# Tuning an antibody interface against a LexA family protein

The target was a LexA family protein from Mitsuokella: MISGKFFALRVCGHSMEPRIQEGDVVIVRRQNYVENGEIAIVLIDGEEATAKEVKESADGITLIGHNTAVYTPHFYSAQEVKNLPVQIIGRVVQSIRKF

The starting antibody Fv had these heavy (HC) and light (LC) chains, each numbered sequentially: VH: DVQLQESGPSLVKPSQTLSLTCSVTGDFNPYGSWSWIRKFPGNRLEYMGFVTFIDLTTYNPSLKSRISITRDTSKNQYYLDLNSVTTEDTATYYCANNGGKYWGQGTLVTVSA VL: DIVLTQSPATLSVTPGNSVSLSCRASQSVLRYLHWYQQKSHESPRLLIKYATESISGIPSRFSGSGSGTDFTLSINSVETEDFGMYFCQQRLSAPLTFGGGTKLEIK

Predicted structure:
């Protein structure tokens, strides 16, 4: 278990709508795992971070956006998780929206 | 529109540490990852490694004992340190965003006595 | 390390003709292959990501195809600004590796 510092991100994009919207600030606990159904910040192949719900299994992980109009659930095999890599870098614990 | 620029010495002596800075300006993603790549004489490209916005790093295993990539978020700068250089480290060094869309102009570093 | 072999090493073409550049991987990289162009005295320019995906600002005459171990960059109707070096890069398995390049030159 990664003992935790927190960091904040401003959300870009619509894949987690309606609950997390573009412009929201999410507070993220730095850790390398989440429980199934929790929202993680994930890096794929060292690219830009994305917020997604994670479903893990022995066969790999599935990233799930809450707005299926813009993001279809994507499965990454265990090979892809290890080799790209697909990295969980934190768990979203709070979102903040300024009206 | 993102601009990257490498800076540092153009000549380094063998056994010293090569230290380079990448400065990032413009409309860049502050949550991105940044990498270093070098091009040897003869057009061979080598990926050296990257650093994330939370200081996670991944290095080319051939460089692992010699390489360090760090960042200073307050300055939007990313650093390469390569220890114990030899003439075989003579190359043009580039910084880039890790996805490869934005690159610096490159800086030639010659390792010579 | 995954070795990427690009062929031919040099390709001479008359502007207006179409060409294909080959990149072969020593083992499967699935679709995790990028193509770059590098002209003299310039930085690499990303043309195609993940074997087939287009990049905003890149002319549509550039396209990519293939998966696994065999990949192709196609340039329909080569223009004079297209001459230079072309590199493939695999991104499936660390260390990320580049091919040796293909030089596209005027015939």

All structures and outcomes here were computed predictions, not laboratory measurements.

## The HC loops and the target's strands

The variant with asparagine in place of HC Tyr31 was predicted to bind about as avidly as the starting design, which was retained. In CDR-H1, tyrosine had rested against target Leu9 and Arg10 and hydrogen-bonded to the Arg10 backbone. Asparagine kept Leu9 and traded Arg10 for a backbone-to-backbone hydrogen bond with target Ala49, apparently an even exchange.

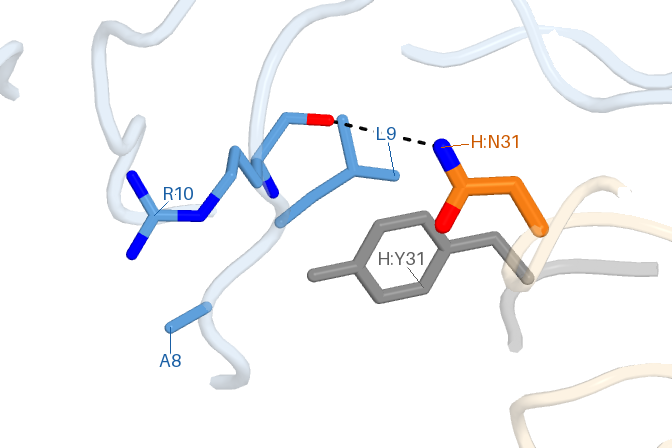
Asparagine (orange) in place of HC Tyr31 (gray), with target Ala8, Leu9 and Arg10 (blue). In every panel, a dashed line is a polar contact in that particular model; some don't hold up in repeat predictions, and the text doesn't count them.

The next mutation put leucine in place of HC Thr52, and predicted binding suffered. This CDR-H2 threonine had lain against target Leu43. The variant could not be placed reliably, so crowding by the larger leucine was only a possible explanation.

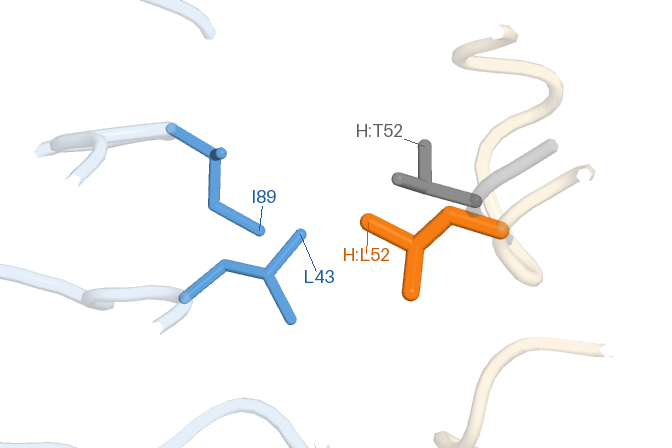
Leucine in place of HC Thr52, with target Leu43 and Ile89.

## The LC loops, the acidic loop and the helical patch

The binder with lysine in place of LC Arg91 roughly matched the starting design in predicted affinity and was not adopted. Lysine preserved the salt bridge from CDR-L3 to target Asp45, while its hydrogen bond went to the backbone of target Leu84 instead of Asp45. Some HC packing was lost, but keeping the positive charge seemed to suffice.

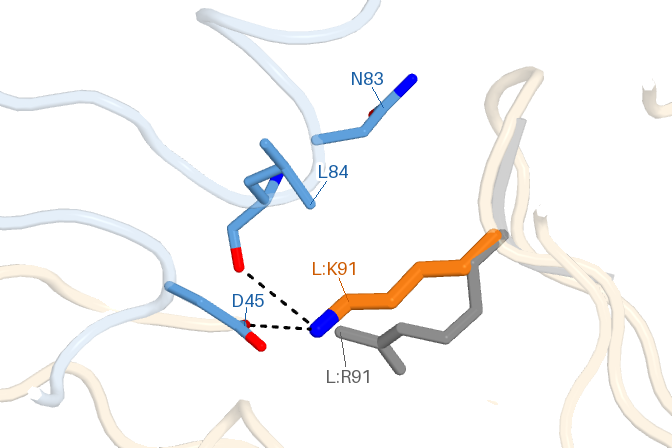
Lysine in place of LC Arg91, with the old binder overlaid on the new pose beside target Asp45, Asn83 and Leu84.

The computed consequence of phenylalanine in place of LC Leu92 was stronger binding, making this the best design so far. Leucine had touched target Asn83 and Leu84 and shared a backbone hydrogen bond with the latter. Phenylalanine gave up Leu84 but spanned target Gln79, Glu80 and Asn83, suggesting that a broad ring covered this helical surface better.

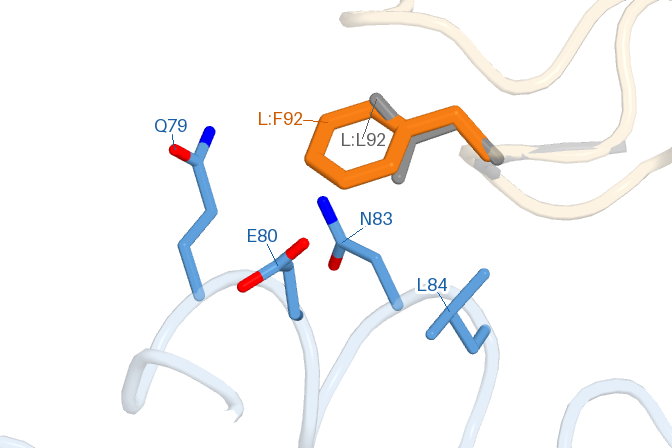
Phenylalanine in place of LC Leu92, with target Gln79, Glu80, Asn83 and Leu84.

With lysine in place of LC Tyr50, the modelled complex showed essentially unchanged binding, and tyrosine stayed. This CDR-L2 tyrosine had hydrogen-bonded to target Asp45 and Glu47, whereas lysine found no lasting partner despite its complementary charge. Those bonds may have added little, as is common where water competes for polar groups.

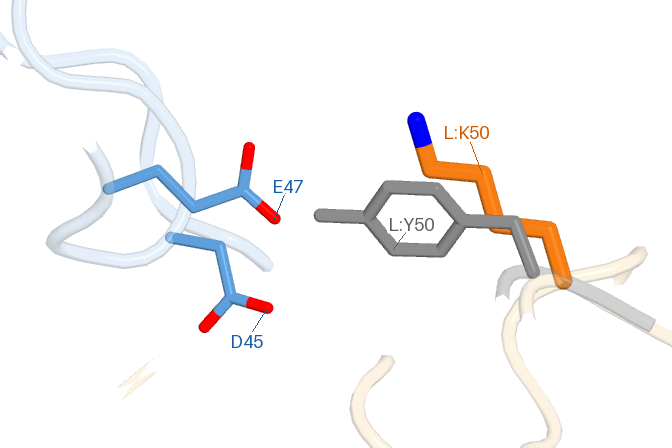
Lysine in place of LC Tyr50, with target Asp45 and Glu47.

The variant with arginine in place of LC Leu30 was expected to bind far less avidly than the best design so far. The CDR-L1 leucine had leaned on target Glu80, and arginine yielded no dependable bound structure. Nonpolar packing may have mattered more here than the chance of a salt bridge.

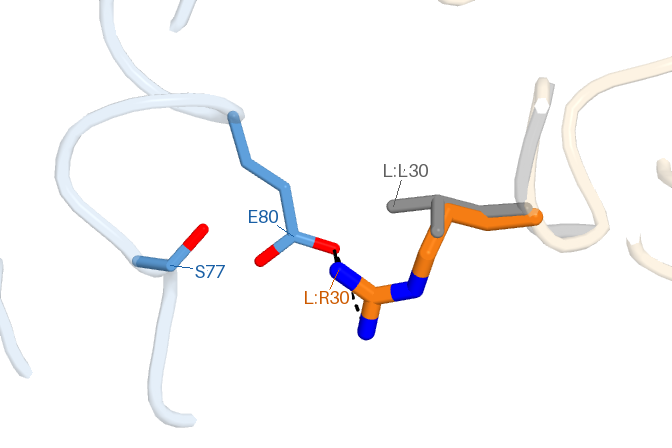
Arginine in place of LC Leu30, with target Ser77 and Glu80.

## Polar and hydrophobic contacts of CDR-H1 and CDR-H2

Alanine was put in place of HC Ser33, with no net effect on predicted binding, and was not kept. Serine had hydrogen-bonded to the backbone of target Gly46. Alanine, lacking the hydroxyl, only grazed that loop residue, so the bond appeared dispensable.

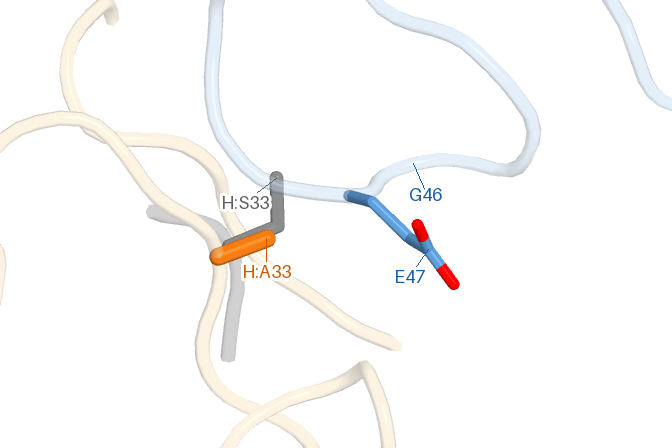
Alanine in place of HC Ser33, with target Gly46 and Glu47.

The binder with histidine in place of HC Asn29 was predicted to roughly equal the best design so far, which stood. Asparagine had both touched target Glu48 and hydrogen-bonded to it. Histidine kept only the packing, implying that this bond also contributed little.

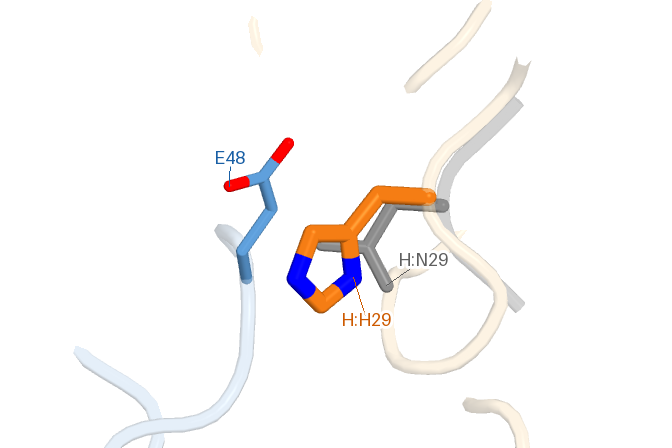
Histidine in place of HC Asn29, with target Glu48.

Glutamine in place of HC Phe53 resulted in weaker computed binding. The ring had nestled among target Phe7, Leu9, Ala49 and Ile89, a hydrophobic patch formed mostly by strands. Polar glutamine held no stable contact, and HC Tyr31, Thr52 and Ile54 lost contacts too. Although LC Arg91 gained a hydrogen bond to the target Asp45 backbone, this apparently could not repay the lost hydrophobic packing.

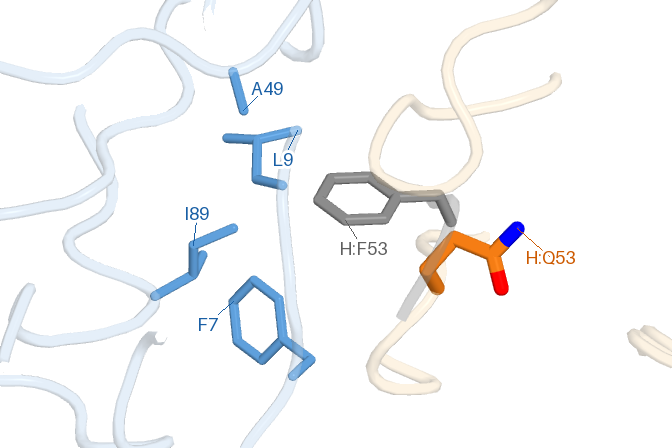
Glutamine in place of HC Phe53, with target Phe7, Leu9, Ala49 and Ile89.

With asparagine in place of HC Tyr31, now alongside LC Phe92, the complex showed improved binding in the prediction and became the best design so far. Both residues touched target Leu9 and shared a backbone hydrogen bond with target Ala49, while asparagine dropped the bond to the target Arg10 backbone. These contacts did not explain the gain. The same mutation had been neutral with LC Leu92, so its value seemed to depend on the rest of the interface.

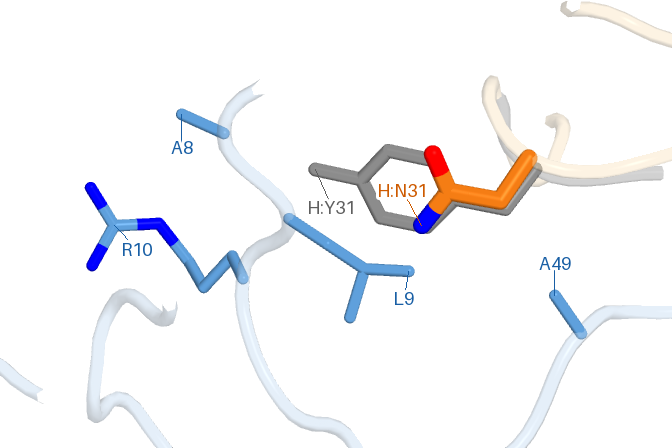
Asparagine in place of HC Tyr31, with target Leu9, Arg10 and Ala49.

The variant with phenylalanine in place of HC Ile54 was expected to bind about as avidly as the best design so far and was set aside. Isoleucine had contacted target Phe7 and Ile89. Phenylalanine reached only Ile89, which neighboring HC Phe53 ceased to touch. The position seemed to tolerate extra hydrophobic bulk without profiting from it.

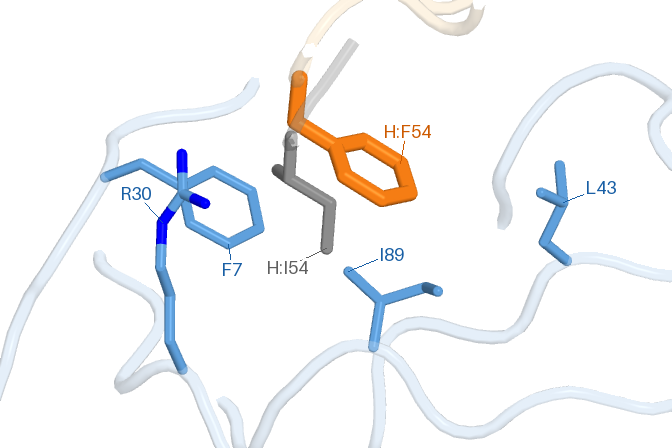
Phenylalanine in place of HC Ile54, with target Phe7, Arg30, Leu43 and Ile89.

Tyrosine was put in place of HC Phe53, and a large predicted impairment followed. Phenylalanine had met target Phe7, Ala49 and Ile89, whereas tyrosine met Phe7 and Leu9. The backbone bond from HC Asn31 to target Ala49 disappeared, as did a salt bridge from LC Lys49 to target Glu47. A hydroxyl is costly to bury without a partner and may have shifted the ring.

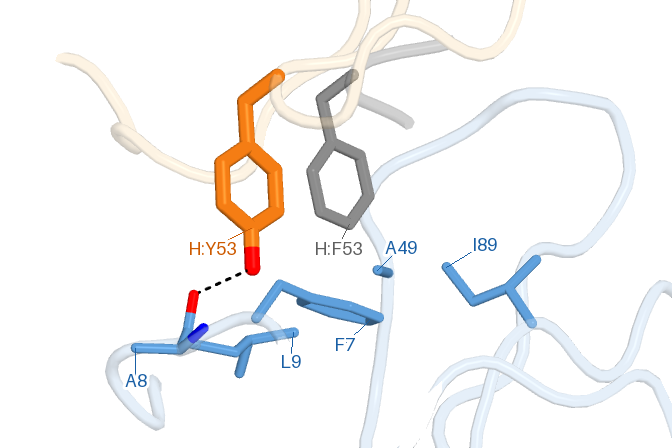
Tyrosine in place of HC Phe53, with target Phe7, Leu9, Ala49 and Ile89.

The binder with tryptophan in place of HC Phe53 underperformed the best design so far in computed affinity. Of phenylalanine's target partners it retained only Ala49, and the same HC Asn31 and LC Lys49 interactions were lost. The larger ring probably fitted the patch poorly.

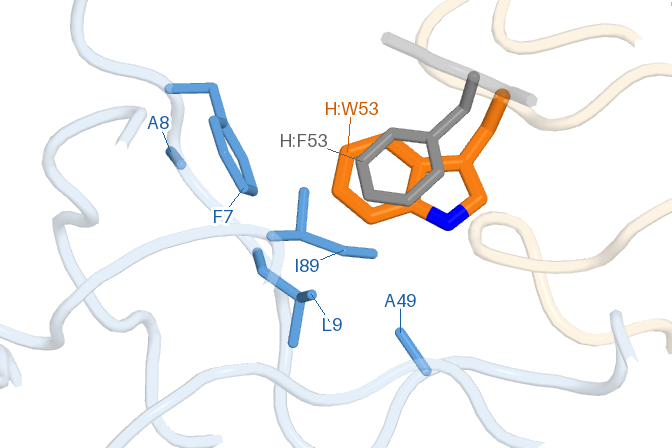
Tryptophan in place of HC Phe53, with target Phe7, Leu9, Ala49 and Ile89.

## CDR-L3 and CDR-L1 around the helical patch

The predicted consequence of isoleucine in place of LC Phe92 was greatly weakened binding. Phenylalanine had covered target Gln79, Glu80 and Asn83, but no trustworthy arrangement emerged for isoleucine. Since leucine had been accommodated here, isoleucine's branching next to the backbone may have mattered as well as the missing ring.

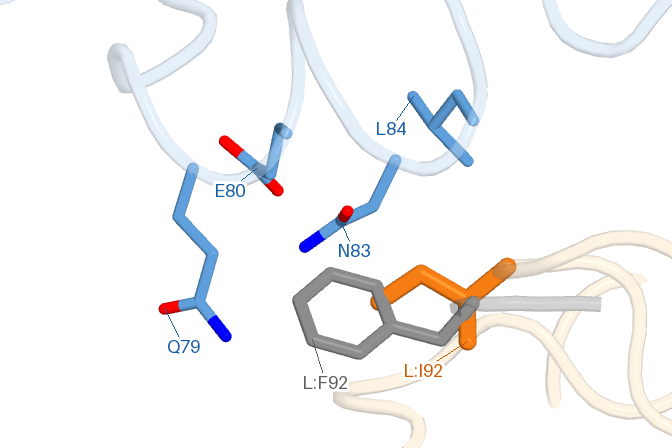
Isoleucine in place of LC Phe92, with target Gln79, Glu80, Asn83 and Leu84.

With tyrosine in place of LC Arg91, the modelled complex showed impaired binding. Tyrosine still lay against target Asp45 but made neither arginine's salt bridge nor its hydrogen bond, and contacts shifted on both antibody chains. Together with the earlier tolerance of lysine, this pointed to positive charge as the useful feature.

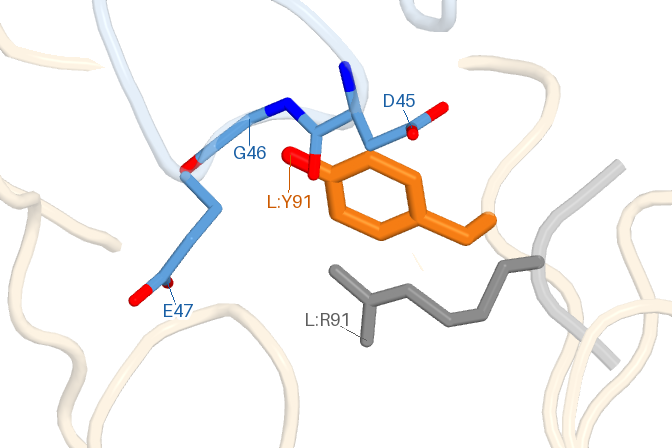
Tyrosine in place of LC Arg91, with target Asp45, Gly46 and Glu47.

The variant with arginine in place of LC Tyr32 was predicted to bind much less avidly than the best design so far. Tyrosine had hydrogen-bonded to target Glu80 while pressing against Glu80 and Leu84. The variant's placement was too uncertain to interpret, but a flexible, charged side chain may have been a poor substitute for the ring.

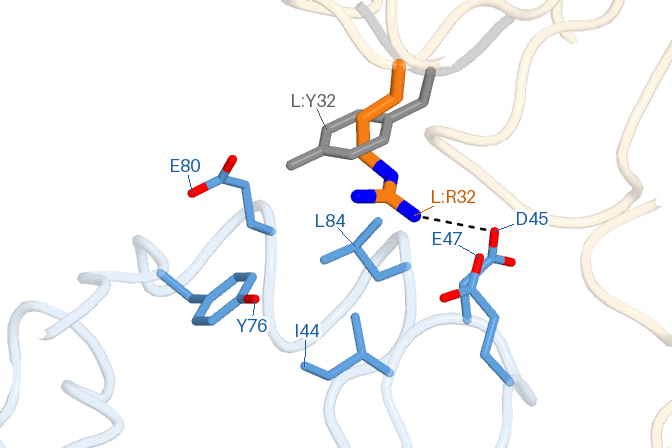
Arginine in place of LC Tyr32, with target Asp45, Tyr76, Glu80 and Leu84.

Glycine was put in place of LC Ser93, and predicted binding was enhanced, so the mutation was kept. Serine had only brushed target Asn83, whereas glycine formed a backbone-to-backbone hydrogen bond with it. LC Phe92 also gained contact with target Leu84, and HC Pro30 with target Cys12. Glycine's conformational freedom may have let CDR-L3 settle closer.

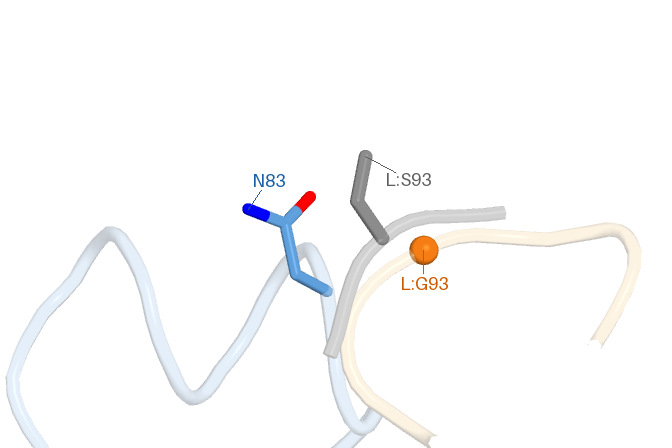
Glycine in place of LC Ser93, with target Asn83.

## The whole interface

The best design overall carried phenylalanine in place of LC Leu92, asparagine in place of HC Tyr31 and glycine in place of LC Ser93. It was predicted to bind far better than the starting design, through a confidently modelled interface.

Its sequence was: VH: DVQLQESGPSLVKPSQTLSLTCSVTGDFNPNGSWSWIRKFPGNRLEYMGFVTFIDLTTYNPSLKSRISITRDTSKNQYYLDLNSVTTEDTATYYCANNGGKYWGQGTLVTVSA VL: DIVLTQSPATLSVTPGNSVSLSCRASQSVLRYLHWYQQKSHESPRLLIKYATESISGIPSRFSGSGSGTDFTLSINSVETEDFGMYFCQQRFGAPLTFGGGTKLEIK

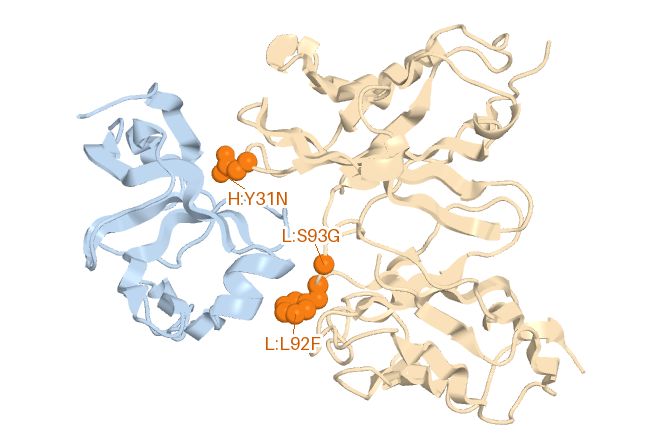
The final complex, with the target pale blue, the binder pale orange and the mutated side chains as orange spheres.

On the target's hydrophobic strands, the predictions favored phenylalanine at HC 53, flanked by a small threonine at HC 52 and a hydrophobic residue at HC 54. On the helical patch, they favored LC Leu30, Tyr32 and Phe92 for packing, with a flexible Gly93 beside them. They also favored a positive charge at LC 91 facing target Asp45 and, once LC Phe92 was present, asparagine at HC 31.

The hydrogen bonds from HC Asn29, HC Ser33 and LC Tyr50 each appeared expendable. The predictions argued against a polar or larger side chain at HC 53, leucine at HC 52, tyrosine at LC 91 and isoleucine at LC 92. They also strongly disfavored arginine at LC 30 or LC 32, even though both positions faced the target's acidic Glu80.